# Antibody Fv replacements against a Lar family restriction alleviation protein

Target, a Lar family restriction alleviation protein: MKPMMNDDGLLECPFCGGISAYKDYCHHRSMHNVACGDCGCGTDEWLYEEGAVKSWNTRNGHLYTADDYKQDAVERANGL

Starting Fv, with VH and VL each numbered sequentially: VH: QVQLQESGPGLVAPSQSLSITCTVSGFSHTPAHVNWVRQPPGKGLEWLGMILNGGDTYYNSALKSRLSISKDNSKSQVFLKMNSLHTDDTARYYCARIETGFKDYWGQGTTVTVSS VL: DIVLTQSPASLSASVGETVTITCRASGNIGIELAWYQQKQGKSPQLLVYYTDLLADGVPSRFSGSGSGTQYSLKINSLQPDDFGSYYCQHLDLISTFGGGTKLEIK

In silico complex, binder last:
């Protein structure tokens, strides 16, 4: 069963299951990460935001993208 | 749209210093890190260094004793300085950055020839 | 600094063929690998970063893959506009480029 993805395109937290993940930027270090708003679990720092997102959205070697969830939304709207 | 343009001296004598200015113009949605890359004639790309949006600098380890990167945010300019030039430093020098959506921007480059 | 070894150094291929270019890192770089294309007389352009994410406007016949120390760029259905040089890059605070691969049309 694929993980839930929130409206920001970030998967549920792999530690606590919460859906409060968010993209963060440290102005002092000029680096990006993704963190869970519930438990504080997060990625390492990345030079570009997309690295942090890819790191967070990869589970068991599989990268989940918004396209993986786009068809589900179409199917729900159409009652399939 | 973001544009980058390098401005440099063209011809420089050995043992002298090189100064190149990268002027960044246009609108940007993301914090920008600016990279310096050079390419000797007929050869590959060589990364020189980077200045982060916050001002921290990183350099190619083989060259770092001769390199200095700085910026002036009020003028949207990034500067490369290289000391103790050698004929092997003859190359096309680029500044470059990556934007949101995996779009990169490069200047056209400026050729620097080190010759006596 | 990470050393990137590209192979082959050059290759010739016909329009319509599929080619694969490889990049080997001297240490584990995870997903931090990018690919650039440089056409004769032009500035480089990003094709792929973070191993397999396509840059804006890059056709899907380009694809990146790899992990650890072994990375590849694949070009399906080679077009006349694809010839030129290709470089891998370790995309980190301290960066390096591979030595390049020149792709010539047969």
């Amino acid at each position: 069963m694929k993980p839930m993805m929130n409206d920001d395109g970030l998967l549920e937290c792999p530690f606590c299951g919460g859906i409060s993940a968010y993209k963060d930027y440290c102005h002092h270090r000029s680096m990006h990460n993704v963190a869970c708003g519930d438990c504080g679990c997060g990625t390492d720092e990345w030079l570009y935001e997309e690295g942090a997102v890819k790191s967070w959205n990869t589970r068991n070697g599989h990268l989940y993208t918004a396209d993986d969830y786009k068809q589900d939304a179409v199917e729900r709207a159409n009652g399939l | 749209q973001v544009q980058l343009q390098e401005s440099g001296p063209g011809l420089v004598a050995p043992s002298q210093s090189l100064s190149i200015t990268c002027t960044v113009s246009g609108f940007s949605h993301t914090p920008a890190h600016v990279n310096w890359v050079r390419q000797p004639p007929g050869k590959g790309l060589e990364w020189l260094g980077m200045i982060l949006n916050g001002g921290d600098t990183y350099y190619n380890s083989a060259l770092k004793s001769r390199l200095s990167i700085s910026k002036d945010n009020s003028k949207s300019q990034v500067f490369l300085k290289m000391n103790s030039l050698h004929t092997d430093d003859t190359a096309r020098y680029y500044c470059a950055r990556i934007e949101t959506g995996f779009k990169d921007y490069w200047g056209q480059g400026t050729t620097v020839t080190v010759s006596s | 600094d990470i050393v990137l070894t590209q192979s082959p150094a050059s290759l010739s291929a016909s329009v319509g063929e599929t080619v694969t270019i490889t990049c080997r890192a001297s240490g584990n770089i995870g997903i931090e690998l990018a690919w650039y294309q440089q056409k004769q007389g032009k500035s480089p352009q990003l094709l792929v970063y973070y191993t397999d994410l396509l840059a804006d406007g890059v056709p899907s016949r380009f694809s990146g893959s790899g992990s650890g120390t072994q990375y590849s760029l694949k070009i399906n259905s080679l077009q006349p506009d694809d010839f030129g040089s290709y470089y891998c890059q370790h995309l980190d605070l301290i960066s390096t480029f591979g030595g390049g691969t020149k792709l010539e049309i047969k």

All structures and binding outcomes here were computed by a predictive model, not measured.

## The light-chain loops and their heavy-chain neighbors

Trial 1 combined VH H33N with VL Y50L and T51E. VH His33 had hydrogen-bonded to the backbone of target Ser30 and Leu47, VL Tyr50 had lain against target Trp46, Tyr48, Glu50 and Gly51, and VL Thr51 had grazed target Lys54. The variant came out ahead in the prediction and became the working design. VH Asn33 only brushed Leu47, while VL Leu50 retained Glu50, Gly51 and a backbone hydrogen bond to Lys54. VH Phe102 gained contact with Tyr48, but no single replacement could be credited.

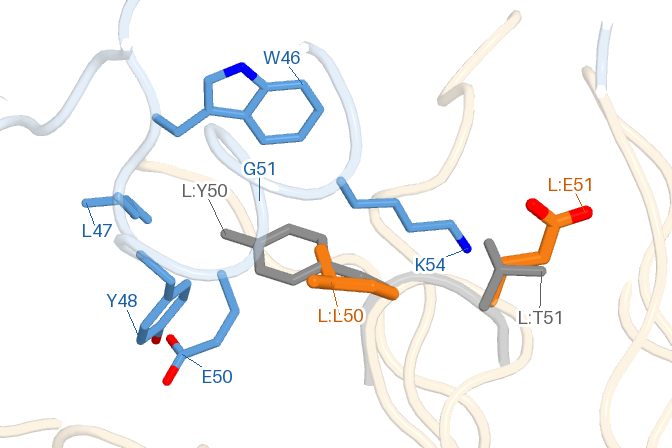
VL Y50L and T51E near target Trp46, Tyr48, Glu50 and Lys54, with old side chains gray, new ones orange and target residues blue. Dashes in these pictures mark polar contacts in a single prediction; only those that persist from model to model count as bonds in the text.

Trial 2 made VH I98V and T100Y and VL L91I. Both VH Ile98 and VL Leu91 had rested on target Tyr48, and VH Thr100 had skimmed target Glu49 and Glu50. The prediction put this set behind. VH Val98 still met Tyr48, but VH Tyr100 and VL Ile91 made only glancing contacts. Looser packing around the target ring may have contributed.

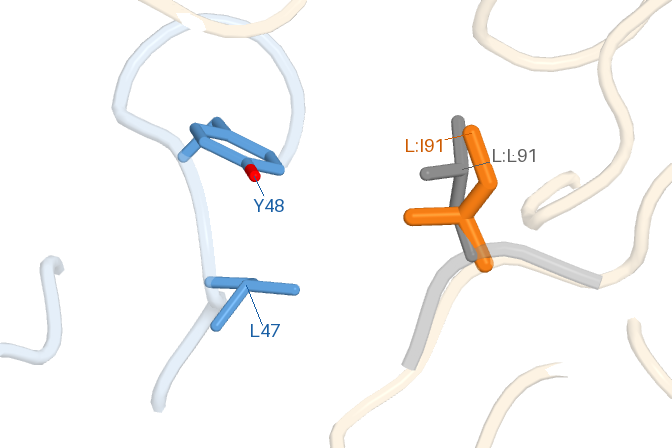
VL L91I beside target Leu47 and Tyr48.

Trial 3 was VL I31F alone, where isoleucine had touched target Trp46 and Lys54. It came out ahead in the prediction and was carried forward. Phenylalanine kept those partners and added target Gly51 and Ser55. Its broad ring probably covered the helix surface that glycine's missing side chain leaves open.

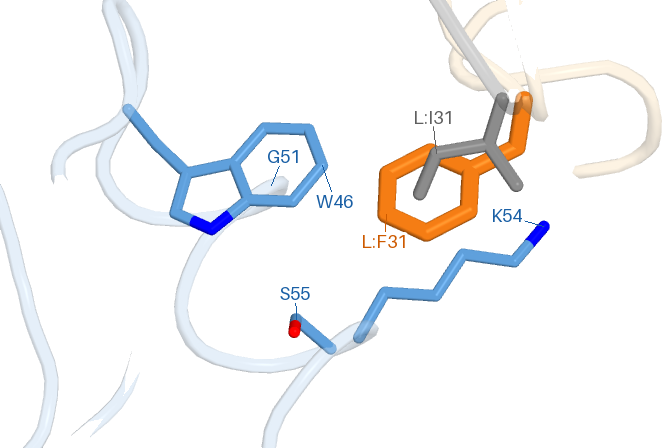
VL I31F with target Trp46, Gly51, Lys54 and Ser55.

## Around target Ser30, Glu50 and Lys54

Trial 4 introduced VH P31M and G54Q and VL D52L. VH Pro31 had leaned on target Tyr25, the VH Gly54 backbone had bonded to target Ser30, and VL Asp52 had formed a salt bridge with target Lys54. This combination fell behind in the prediction. VH Gln54 added contacts with target His28 and Arg29, but VH Met31 found no stable partner and VL Leu52 could not pair with a charge. Those losses plausibly outweighed the gain.

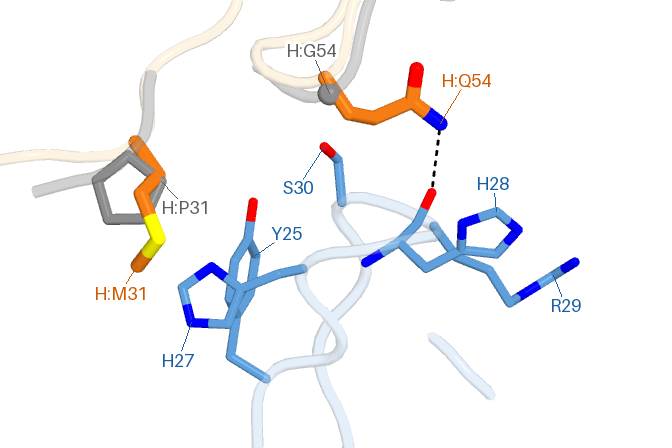
VH G54Q and P31M near target Tyr25, His28, Arg29 and Ser30.

Trial 5 paired VH F102D with the reversions VL F31I and L50Y. VH Phe102 had contacted target Tyr48 and Glu50, while the two VL residues had covered the helix around target Gly51. In the prediction it came out behind. The VL positions regained their starting contacts, but VH Asp102 put a negative charge beside Glu50, and VH Gly101 lost its backbone bond to that residue. Repulsion was a likely contributor.

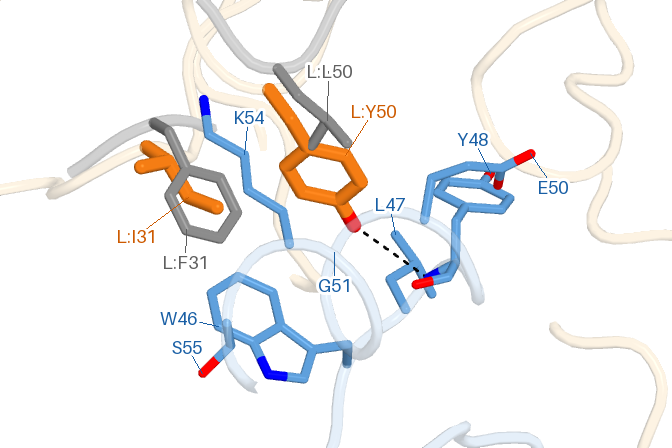
VL L50Y and F31I near target Trp46, Tyr48, Gly51 and Lys54.

Trial 6 tried VH N53E, Y58H and F102Y. VH Asn53 had brushed target Tyr25 and Ser30, VH Tyr58 had no lasting contact, and VH Phe102 had sat against target Tyr48 and Glu50. The predicted result was about level, so the working design stayed. VH Tyr102 preserved the ring's contacts, and VH Glu53 hydrogen-bonded to Tyr25 without evident net benefit.

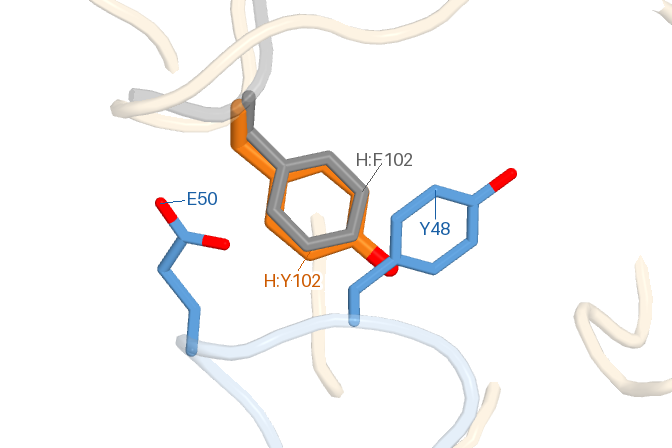
VH F102Y beside target Tyr48 and Glu50.

Trial 7 brought together VH L52N and I98W and VL F31D. The old side chains had met target Ser30, target Tyr48 and the patch around target Trp46, respectively. The variant came out far behind in the prediction. VL Asp31 formed a salt bridge with target Lys54 but gave up the ring's packing, and VH Trp98 scarcely reached Tyr48. The Fv shifted, and VH Met50 and Phe102 lost their hold on target Leu47 and Tyr48. New hydrogen bonds apparently could not offset the lost nonpolar contact.

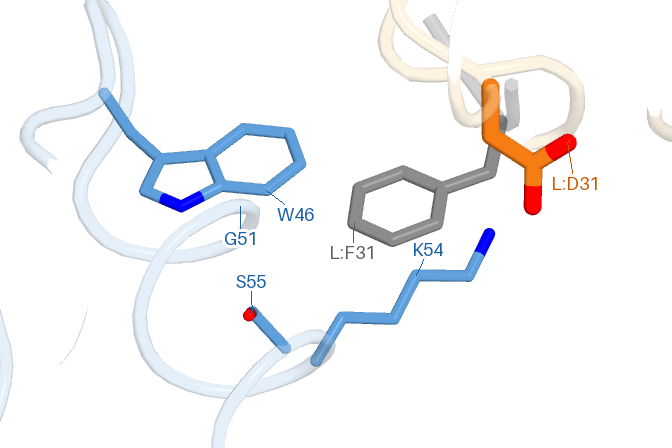
VL F31D with target Trp46, Gly51, Lys54 and Ser55.

## The heavy-chain periphery

Trial 8 repeated VH N53E and Y58H, now with VH V34D. Of the old residues, only VH Asn53 had even grazed the target, at Tyr25 and Ser30. The prediction placed this variant ahead, and all three replacements entered the working design. VH Glu53 remained marginal, while VH Asp34 and His58 had no consistent partners, so the contacts did not explain the gain.

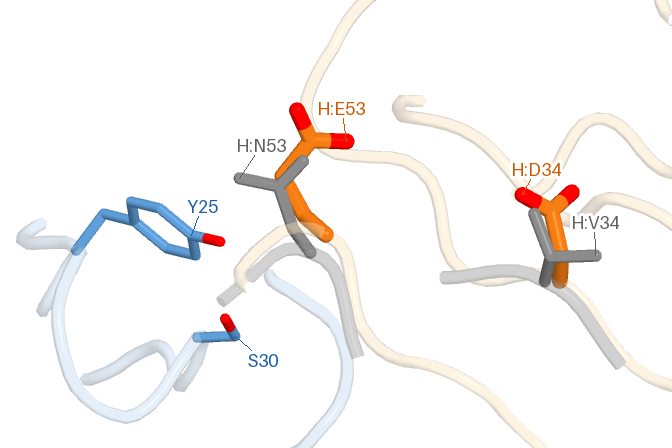
VH N53E and V34D, with target Tyr25 and Ser30.

## Around target Trp46, Leu47 and Tyr48

Trial 9 made only VL L50Y, where leucine had covered target Glu50 and Gly51. It finished about even in the prediction and was not kept. Tyrosine also reached target Trp46 and Tyr48, but either side chain seemed adequate here.

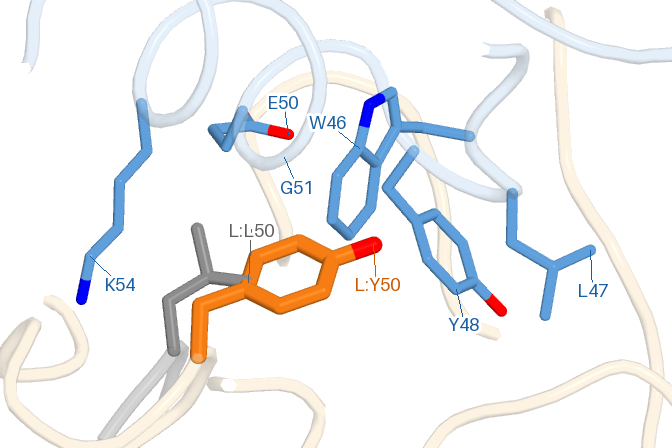
VL L50Y near target Trp46, Tyr48, Glu50 and Gly51.

Trial 10 combined VH L52I, G54L and F102Y. VH Leu52 and Gly54 had engaged target Ser30, and the VH Phe102 backbone had bonded to target Glu50. These came out behind in the prediction. VH Ile52 left Ser30, VH Tyr102 lacked the backbone bond, and VL Phe31 slipped off target Gly51. Despite new hydrogen bonds to target Tyr48, the altered VH loop may have seated the Fv less well.

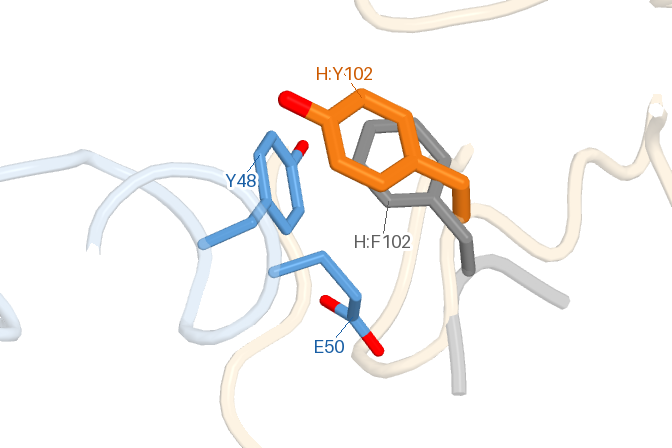
VH F102Y with target Tyr48 and Glu50.

Trial 11 made VH N33E and F102L and VL E32Q. VH Asn33 had skimmed target Leu47 and Tyr48, VH Phe102 had engaged target Tyr48 and Glu50, and VL Glu32 had touched target Trp46. The working design stayed ahead in the prediction. VL Gln32 kept Trp46, and VH Leu102 kept its packing without the backbone bond to Glu50. That loss, or the charge of VH Glu33 against nonpolar Leu47, could have been responsible.

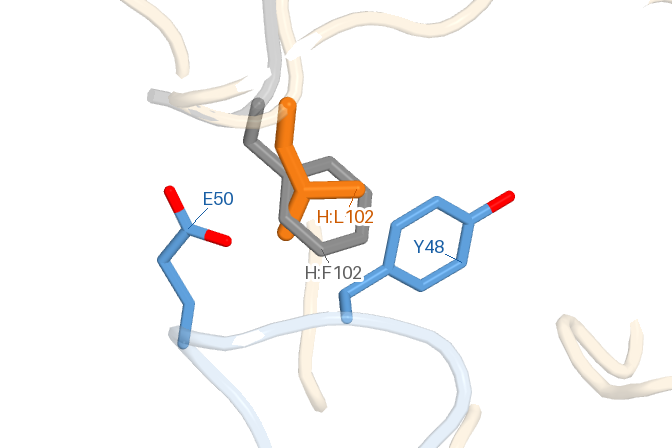
VH F102L beside target Tyr48 and Glu50.

Trial 12 isolated VH I98V, at a residue resting on target Tyr48. The prediction was essentially unchanged, and isoleucine was retained. Valine held the same contact, suggesting that trial 2's setback involved its other replacements.

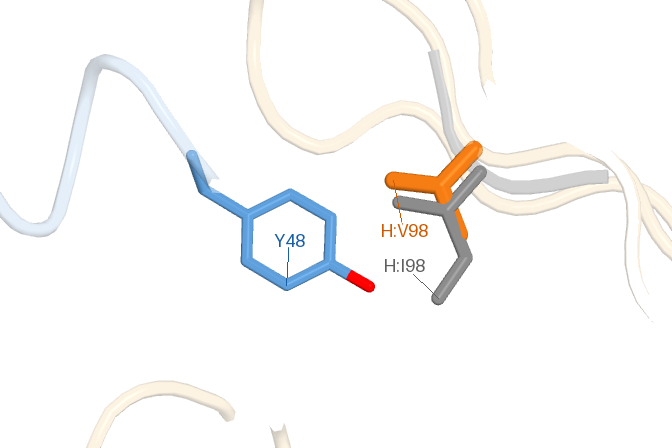
VH I98V against target Tyr48.

Trial 13 reverted VH N33H and VL F31I and L50Y. VH Asn33 had lightly touched target Leu47 and Tyr48, and the VL pair had covered the target helix. The variant came out roughly level in the prediction and was set aside. VL Ile31 lost target Gly51 and Ser55, but VH His33 and VL Tyr50 bonded to the target backbone, and VL Glu51 paired with target Lys54. These changes may have balanced out. The same VL reversions had appeared in trial 5, strengthening suspicion of VH Asp102 there.

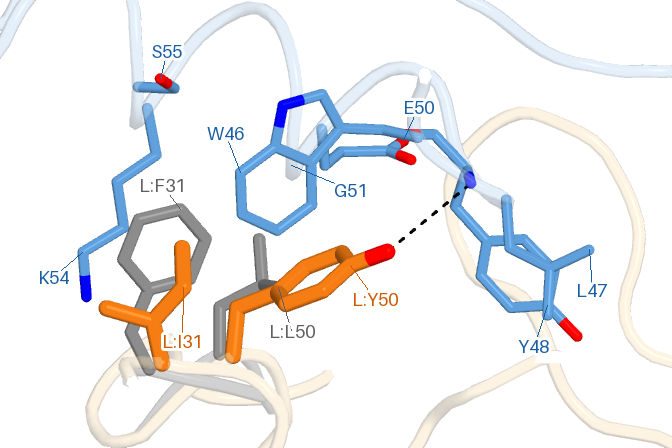
VL L50Y and F31I with target Trp46, Tyr48, Gly51 and Ser55.

## The rim and the target helix

Trial 14 introduced VH E53M and D56L and VL L53W. The old residues had made only faint contacts, with target Tyr25 and Ser30, His28, and Leu63, respectively. The prediction left this variant behind. VH Met53 settled on Tyr25 and VL Trp53 spread across target Glu50, Lys54 and Leu63, but VH Phe102 lost its backbone bond to Glu50. The added bulk may have disturbed the central fit.

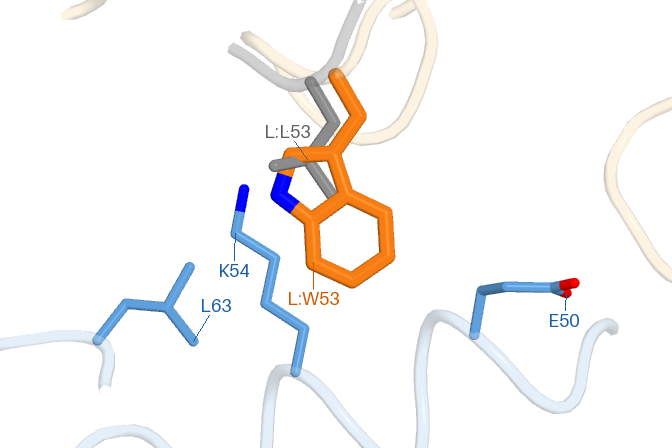
VL L53W near target Glu50, Lys54 and Leu63.

Trial 15 tried VH N35K with VL F31L and D92H. VH Asn35 and VL Asp92 had grazed target Tyr48 and Leu47, and VL Phe31 had spanned target Trp46 and the helix. It came out behind in the prediction. VH Lys35 found no partner, VL His92 stayed marginal, and VL Leu31 missed target Gly51 and Ser55. Reduced helix coverage and an unpaired charge were both possible causes.

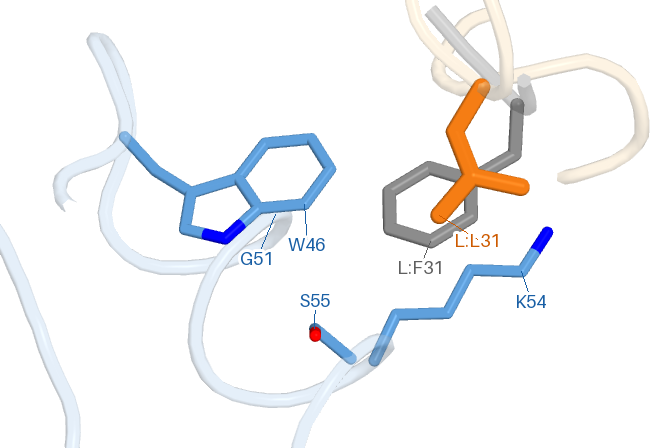
VL F31L with target Trp46, Gly51, Lys54 and Ser55.

Trial 16 combined VH N35I and G54L with VL L93G. VH Asn35 had brushed target Tyr48, VH Gly54 had bonded to target Ser30, and VL Leu93 had skimmed target Met31 and Leu47. This set landed far behind in the prediction. VH Leu54 kept the bond and reached target His27, while VH Ile35 made no lasting contact and VL Phe31 left target Gly51. With other contacts gained around Leu47, the size of the drop remained unexplained.

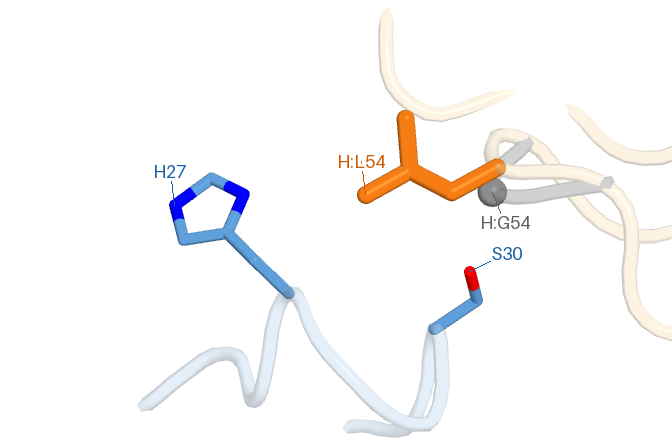
VH G54L near target His27 and Ser30.

## What this target wants from a binder

The best design, from trial 8, came out far ahead of the start in the prediction. It carried VH H33N, V34D, N53E and Y58H and VL I31F, Y50L and T51E.

Final sequences: VH: QVQLQESGPGLVAPSQSLSITCTVSGFSHTPANDNWVRQPPGKGLEWLGMILEGGDTHYNSALKSRLSISKDNSKSQVFLKMNSLHTDDTARYYCARIETGFKDYWGQGTTVTVSS VL: DIVLTQSPASLSASVGETVTITCRASGNIGFELAWYQQKQGKSPQLLVYLEDLLADGVPSRFSGSGSGTQYSLKINSLQPDDFGSYYCQHLDLISTFGGGTKLEIK

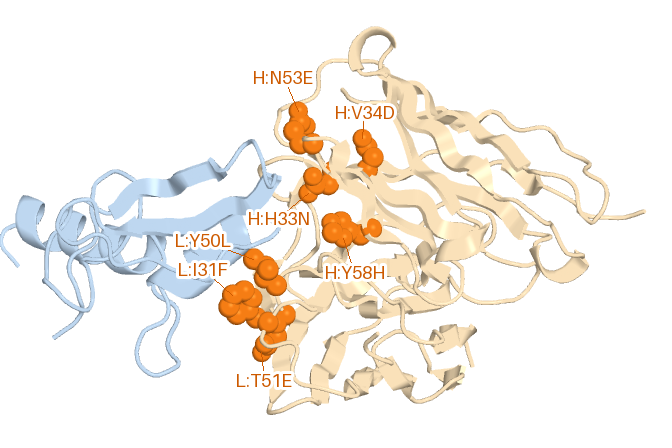
The final complex, with the target pale blue, the binder pale orange and side chains differing from the start as orange spheres.

The predictions favored nonpolar coverage of target Trp46, Leu47, Tyr48 and the adjoining helix. Phenylalanine at VL 31 was the only isolated gain, although isoleucine sufficed alongside other reversions. Target Tyr48 was served by isoleucine or valine at VH 98, leucine at VL 91 and an aromatic ring at VH 102. VL 50 accepted leucine or tyrosine, and VH Met50 covered target Leu47.

Around that core, the favored design kept backbone bonds from VH Gly101 and Phe102 to target Glu50, and the salt bridge from VL Asp52 to target Lys54. VH Pro31 met target Tyr25, while VH Leu52 and Gly54 held target Ser30.

The predictions argued against an acid at VH 102 or VL 31, tryptophan at VH 98, replacing VH Asn35 or Gly54, and bulky nonpolar additions at the rim. Each of these was tried only in combination, so its individual cost remained uncertain.